Researcher: The target is acyl carrier protein from Pectobacteriaceae: MDYTVVTHHDDDTLHTLLRDKLTAIGIDKGRITEIFQGAALFGAEGLLDSINIVSLIAVLSDHCETAYNLTGDLFDLTDDRVFDAFQNLTSLTAFLRERLHHG

The starting design is an 87-residue minibinder: MTPEELREAVAQYAQFLRILPRLRRRIERAIRVYRAKIAATGDGELLARYETLAEILKGFHRAFIQMYERYLRTSRRLRAMAGLPPP

Predicted structure:
Amino acid sequence: MDYTVVTHHDDDTLHTLLRDKLTAIGIDKGRITEIFQGAALFGAEGLLDSINIVSLIAVLSDHCETAYNLTGDLFDLTDDRVFDAFQNLTSLTAFLRERLHHG
Amino acid sequence: MTPEELREAVAQYAQFLRILPRLRRRIERAIRVYRAKIAATGDGELLARYETLAEILKGFHRAFIQMYERYLRTSRRLRAMAGLPPP
Repeated sequence: MDYTVVTHHDDDTLHTLLRDKLTAIGIDKGRITEIFQGAALFGAEGLLDSINIVSLIAVLSDHCETAYNLTGDLFDLTDDRVFDAFQNLTSLTAFLRERLHHG
Repeated sequence: MTPEELREAVAQYAQFLRILPRLRRRIERAIRVYRAKIAATGDGELLARYETLAEILKGFHRAFIQMYERYLRTSRRLRAMAGLPPP
């Protein structure tokens, strides 16, 4: 039987995860503060460059795919919704909440 | 940094280096998918997605090199503090 494991993923838990991973990949406190205040993540106005984005995708995927036994990639890069997720903290949090809730 | 902090950092860098090849393959696969979609539809919005993936793939190489250098440097520091010879 293939189904998404339902876990305890409120926004506070996801924000803690995101803050921890942003710190782990070397994003300075100033940028992390701006991100949590609504700054864009990636793109022309984004605070994260391509190196930062690769690193963030890698550490989030590793953590979530391992901890929650996902049956597929956390981020399906062939799906446009992943690109929308990386607009800002709110969109990334919403994406993670849905992905980890429904699979 | 304390020896415990260095051990944790080395472990994180090693883990990161193990997962990056899998991510590269996912990015490369996605690039092929978007290239095919553009060829089939001519949709200019898909070109922007393709260009984003290509930029991310360029970032992968630099991220791997940066993390590998951090791994080596931190491992040497940890060995030095433990009195072990450098690798």

Where do the two meet?

Modeller: Every structure and binding effect here comes from computer-generated interfaces, and none is measured. Two binder helices lie across a largely helical site. The target offers a hydrophobic surface, including F42, I51, I53, V54, I57, A58, V59, L77 and F83, bordered by the acidic D62, E65, D73 and D80.

On binder helix 1, F16, I19 and L23 cover nonpolar surface, Q15, R22 and R26 meet the acids, and A30, V33 and Y34 face the target loop around T78. On binder helix 2, T52, L53, I56 and F60 cover more of the hydrophobic surface, while R49 pairs with target D80.

Researcher: What does A30H/Y34F do to the binder?

Modeller: It brings a large predicted loss, so the starting design remains the incumbent, the best so far. Binder A30 originally rests against target L77 and T78, while binder Y34 touches target T78 and F83 and hydrogen-bonds to target D80 and the T78 backbone. The mutant cannot be placed reliably on the target, so there are no new contacts to read. Histidine may crowd the loop, and phenylalanine lacks the hydroxyl for those bonds, but this pair cannot separate the two effects.

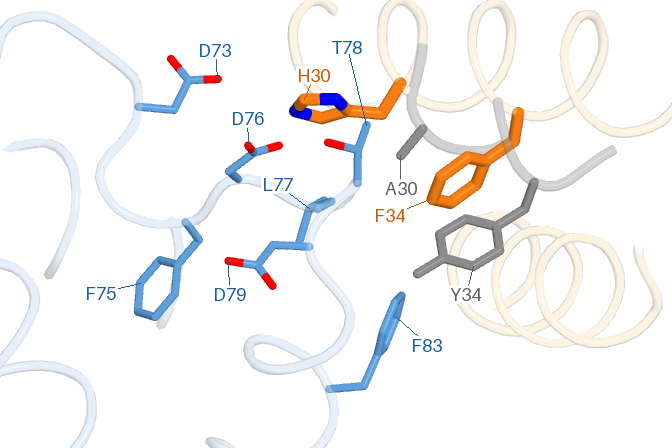
The A30H/Y34F swaps near target D73, F75, D76, L77, T78, D79 and F83, with old side chains gray, new ones orange and target residues blue. Each close-up shows one of several predicted models, with close polar atoms joined by dashes; a bond that most other predictions lack is treated as absent in the text.

Researcher: How about L53I, in helix 2?

Modeller: That is a large predicted gain, and the mutant becomes the incumbent. Leucine touches target F83, whereas isoleucine meets both F83 and D80, and the pose shifts. Binder Y34 and R49 gain hydrogen bonds to the target D80 backbone, although Y34 gives up its bond to that side chain. Binder L23 and I27 lose contact with target I57 and L77, respectively. Isoleucine is the same size as leucine but branches closer to the backbone, and that shape probably seats the binder better around target D80.

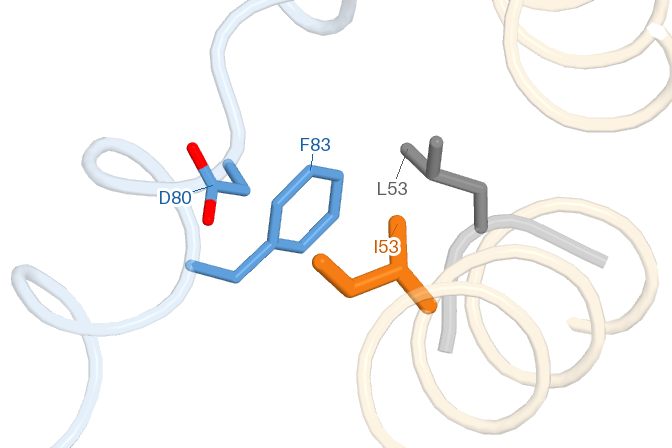
L53I beside target D80 and F83, with the old binder laid onto the new pose.

Researcher: With I53 in place, what comes of R26N/K37R?

Modeller: Predicted binding is about the same, and neither swap is kept. Binder R26 has salt bridges to target E65 and D73, while the shorter, neutral asparagine only hydrogen-bonds to D73. At binder position 37, a lysine that grazes target T78 becomes an arginine bonded to its backbone. Binder R22 also picks up a salt bridge to target D73, and binder F64 reaches target V54, so the new contacts may offset the lost ones.

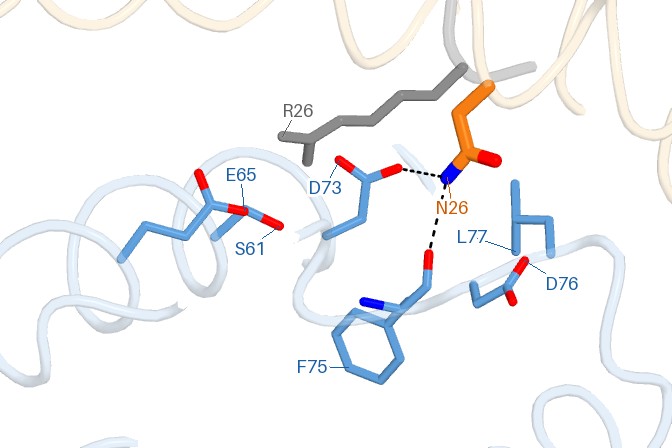
R26N with target S61, E65, D73, F75, D76 and L77.

Researcher: And F16I/R29L, both in helix 1?

Modeller: The prediction hardly moves, so the incumbent stays. Binder F16 lies against target V59, and binder R29 only skims target D76 and T78. Neither replacement holds a steady contact, which suggests that those original contacts contribute little.

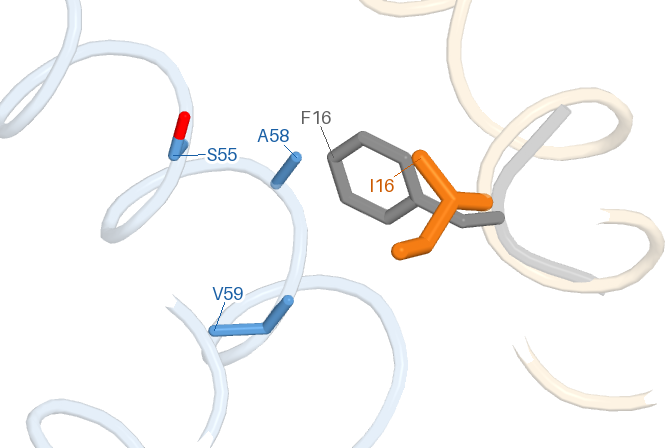
F16I near target S55, A58 and V59.

Researcher: What does K37R do by itself?

Modeller: It is expected neither to help nor to hurt, and is left out. Arginine again turns a glancing contact with target T78 into a backbone hydrogen bond. Such a bond at the interface edge may be worth little more than the bonds to water that it replaces.

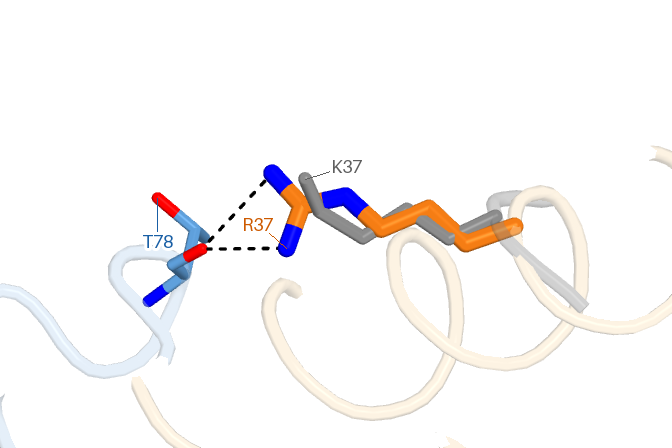
K37R beside target T78.

Researcher: What about Q15R?

Modeller: There is no clear predicted change, and the incumbent keeps its glutamine. The hydrogen bond from binder Q15 to target D62 becomes a salt bridge. The charges match, but the cost of ordering and partly dehydrating a long side chain may cancel the benefit in this setting.

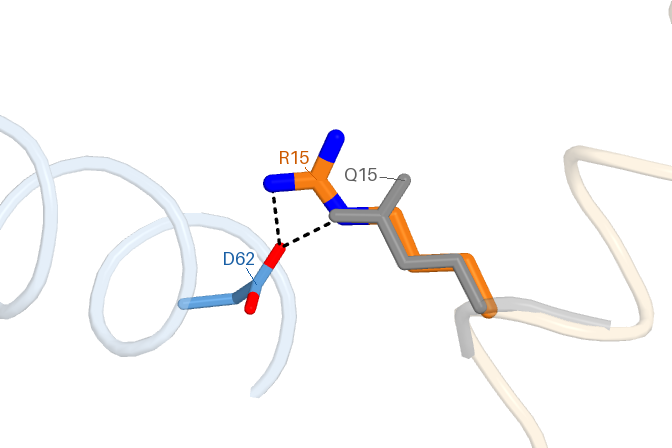
Q15R beside target D62.

Researcher: How does F16S/F60S fare?

Modeller: It is expected to hurt, and is dropped. Binder F60 spans target F42, S50, I53 and V54, whereas serine scarcely reaches S50 and V54. Binder S16 loses the contact with target V59. Other contacts rearrange, and the bond from binder Q15 to target D62 disappears. Small polar side chains probably leave the hydrophobic surface poorly covered. Since F16I/R29L loses the V59 contact without evident cost, I suspect position 60, though neither serine is tested alone.

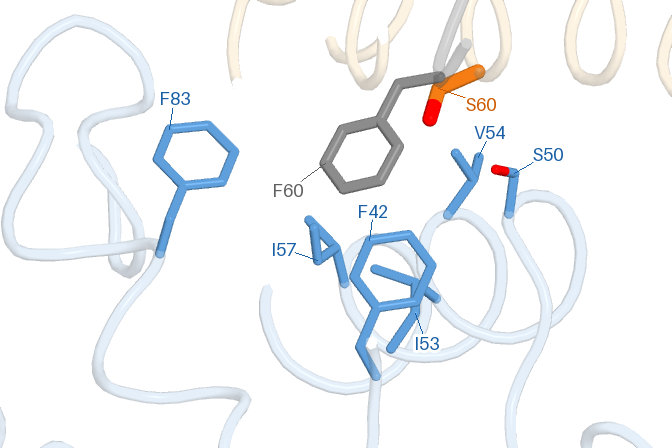
F60S among target F42, S50, I53, V54, I57 and F83.

Researcher: And F16I/F64A?

Modeller: This pair gives a predicted gain, and both swaps join L53I in the incumbent. Binder I16 only brushes target V59, where phenylalanine sits against it. Binder F64 has no steady target contact, and alanine there just grazes target V54. The new packing is elsewhere: binder L23 regains target I57 and binder A63 meets target V54, although binder R26 loses its salt bridge to target E65. Removing bulk may let the helices settle against the target, but neither swap can take the credit alone.

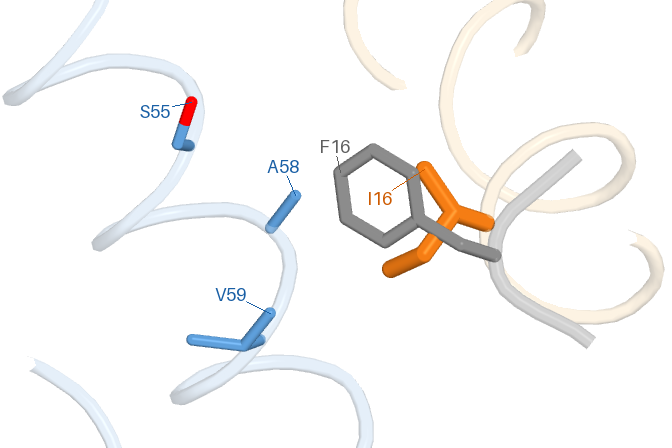
F16I with target S55, A58 and V59.

Researcher: What happens with L20R on that background?

Modeller: The result is a predicted loss, so leucine stays. Binder L20 lightly touches target V54 and A58, and arginine finds no steady partner. Binder L23 comes away from target I57, even as binder R26 recovers target E65. The target is acidic, but this position faces a nonpolar patch, where a charge is probably hard to accommodate.

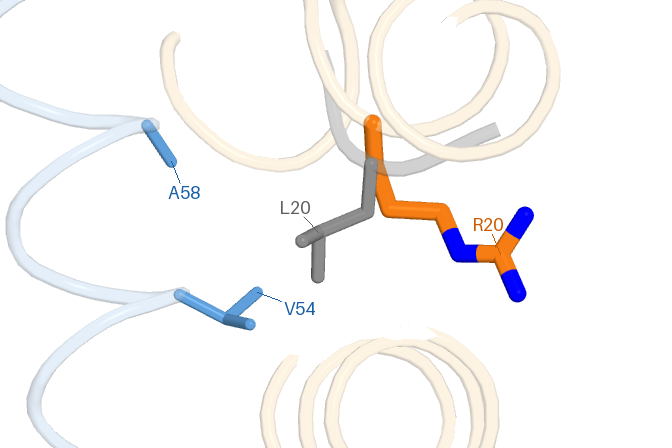
L20R near target V54 and A58.

Researcher: And Y50R, in helix 2?

Modeller: It comes out level in the predictions and is not carried forward. Arginine keeps the tyrosine's contact with target D80 and adds a salt bridge. Binder K37 and Y34 also gain polar contacts with that aspartate, but binder R49 loses its own salt bridge to it. The side chains seem to compete for the same carboxylate.

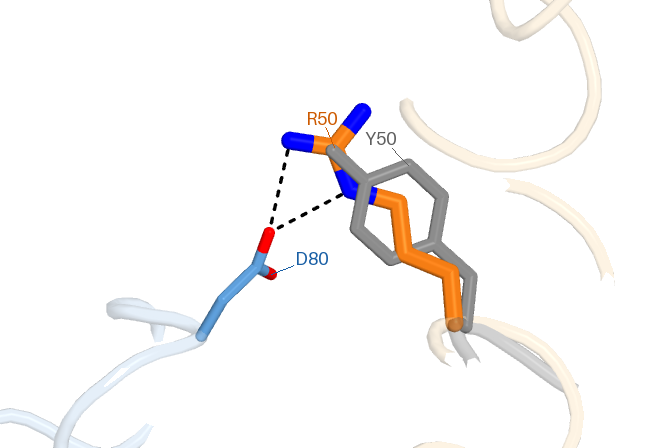
Y50R beside target D80.

Researcher: What is the effect of R22K/M67T?

Modeller: Expected binding is essentially unchanged, and the incumbent stands. Binder R22 has only a faint contact with target E65 here, and lysine has no steady one. Binder M67 lies along target I51, V54 and S55, while the shorter threonine just skims I51 and S55. The salt bridge from binder R26 to target E65 returns. Either it compensates, or the methionine's packing matters little.

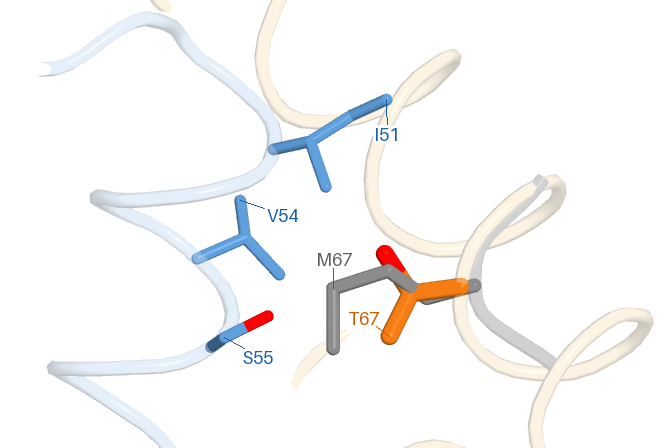
M67T near target I51, V54 and S55.

Researcher: How does K37R fare on the present incumbent?

Modeller: Once more it is neutral in the predictions, and lysine is retained. The light touch on target T78 becomes the same backbone hydrogen bond as before, so the swaps at binder positions 16 and 64 do not appear to make that bond more valuable.

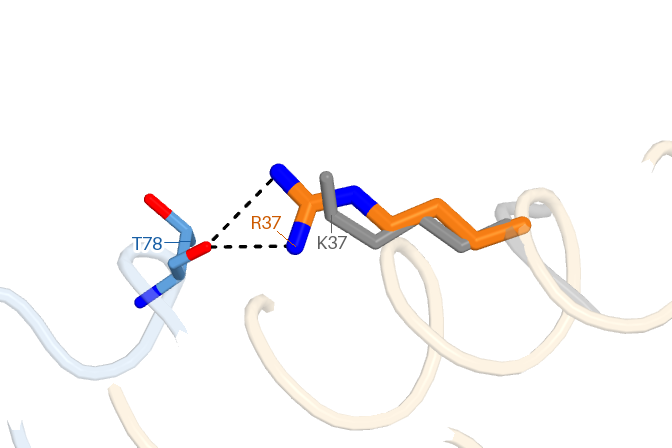
K37R with target T78.

Researcher: What about A30L?

Modeller: That swap is expected to hurt, so alanine remains. Binder A30 touches target L77, and leucine reaches both L77 and T78. Further along the helix, however, binder I19 and L23 lose target A58, and binder R26 no longer lies against target D73. New contacts form with target S61, D62 and E65. The larger side chain probably levers helix 1 out of its preferred seat, which would also fit the loss with A30H/Y34F.

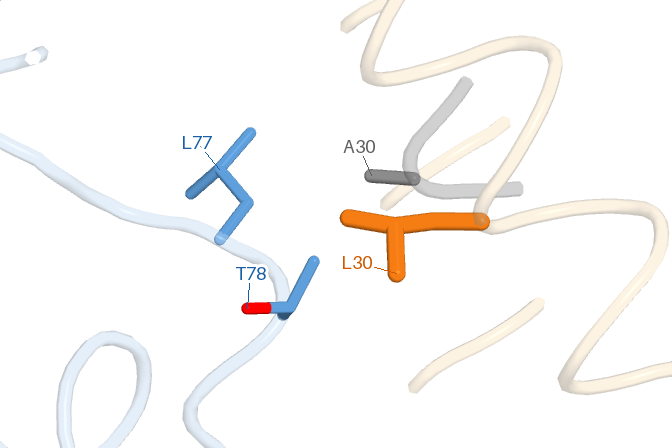
A30L beside target L77 and T78.

Researcher: And L20F?

Modeller: No real difference is predicted, and the swap is set aside. The ring makes fuller contact with target V54 and A58 than leucine does, and binder R26 regains target E65. Meanwhile, binder M67 loses target V54 and S55, so the packing seems to be redistributed more than improved.

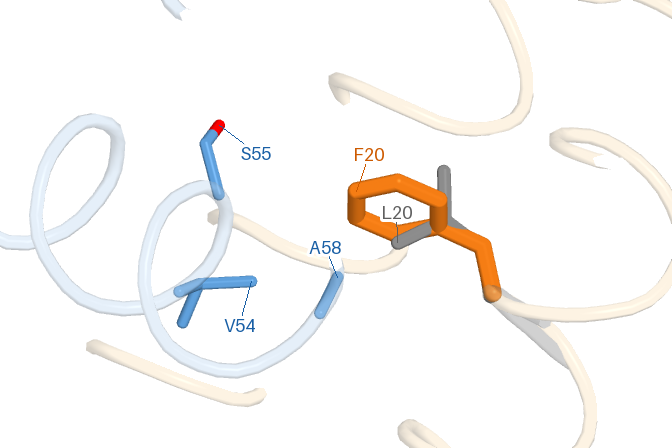
L20F near target V54, S55 and A58.

Researcher: What does Q15R do on this background?

Modeller: Here it is a predicted gain, and it enters the incumbent. Glutamine touches and hydrogen-bonds to target D62. Arginine keeps that packing, forms a salt bridge and also hydrogen-bonds to target T66. Binder I16 now meets target A58 and D62, and binder I19 meets target S61, while binder L23 and M67 shed some contacts. The earlier Q15R mutant has the salt bridge without the T66 bond or a gain. F16I/F64A may therefore position the helix so that arginine's reach becomes useful.

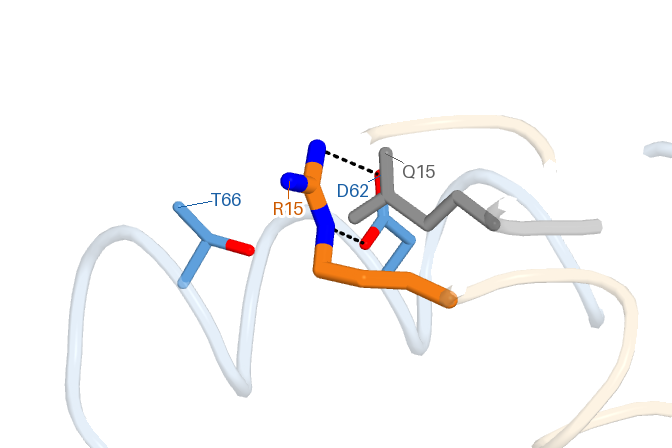
Q15R beside target D62 and T66.

Researcher: What does Y34F do by itself?

Modeller: Predicted binding holds steady, and tyrosine stays. Removing the hydroxyl costs hydrogen bonds to the backbone of target L77, T78 and D80, but the ring still rests on T78 and D80, and binder A30 gains contact with target T78. The ring thus appears sufficient. This points toward histidine as the trouble in A30H/Y34F, although the background differs.

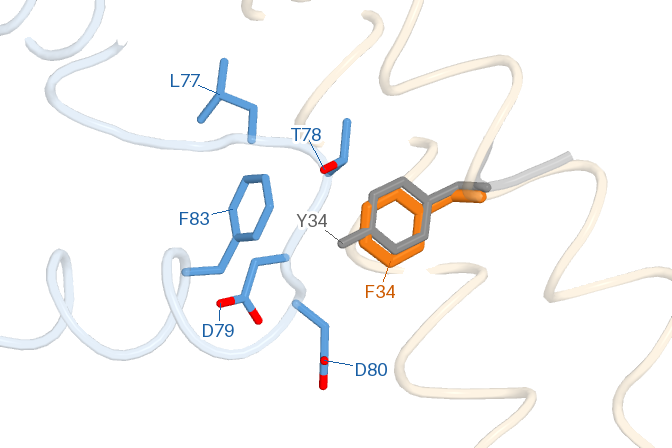
Y34F with target L77, T78, D79, D80 and F83.

Researcher: And L20Y?

Modeller: It makes little predicted difference and is not adopted. Leucine now contacts target A58, and tyrosine covers both A58 and V54. Binder I16 loses target A58, while binder A30 gains target T78. As with phenylalanine, the ring seems to trade contacts with its neighbours. This position apparently accepts large uncharged side chains more readily than arginine.

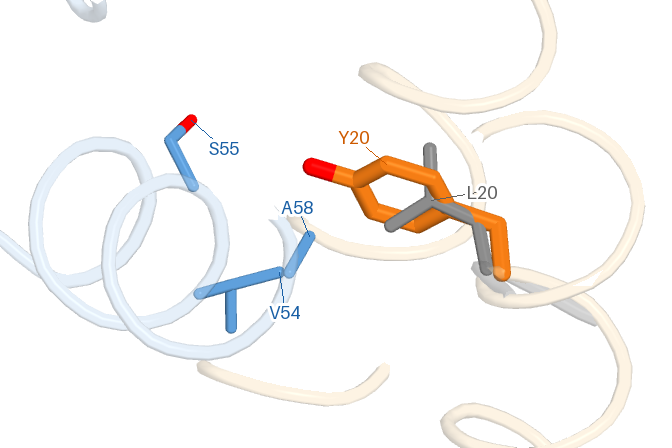
L20Y near target V54, S55 and A58.

Researcher: Which design comes out best overall?

Modeller: The Q15R/F16I/L53I/F64A mutant, with a confidently modelled interface and a large predicted gain over the start. Its sequence is: MTPEELREAVAQYARILRILPRLRRRIERAIRVYRAKIAATGDGELLARYETIAEILKGFHRAAIQMYERYLRTSRRLRAMAGLPPP

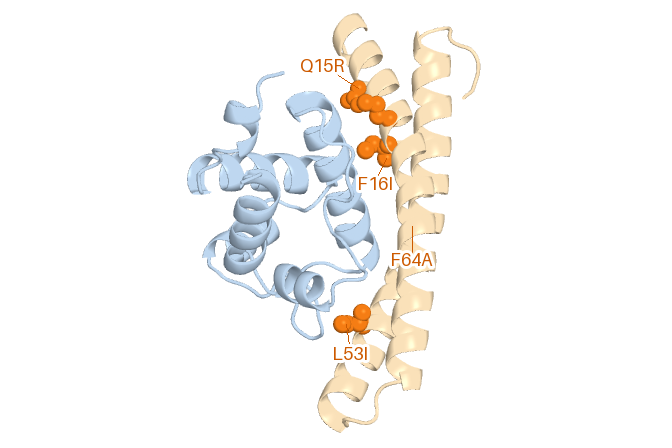
The whole final complex, with the target pale blue, the binder pale orange and the side chains that differ from the start as orange spheres.

Researcher: So what does this target want from a binder?

Modeller: The predictions favor a closely fitted hydrophobic core. On binder helix 2, that means the beta-branched I53 against target D80 and F83, and probably a large nonpolar residue such as F60 over target F42, I53 and V54. On helix 1, binder I19 and L23 cover the region of target I57 and A58, and position 20 suits leucine or an aromatic residue. The smaller binder pair I16 and A64 is favored over two phenylalanines. Facing the target loop, binder position 30 is best kept small, while position 34 does about as well with phenylalanine as with tyrosine.

Around that core, the favored design meets the acidic rim with arginines: binder R15 reaches target D62 and T66, binder R22 and R26 pair with target E65 and D73, and binder R49 pairs with target D80 and D84. The predicted benefit of R15 appears only with I16 and A64 present.

The predictions argue against arginine at binder position 20, bulk at 30, and serines at 16 and 60 together. Extra polar bonds from binder positions 37 and 50 bring no expected gain, so judge each new contact by what happens to the rest of the interface.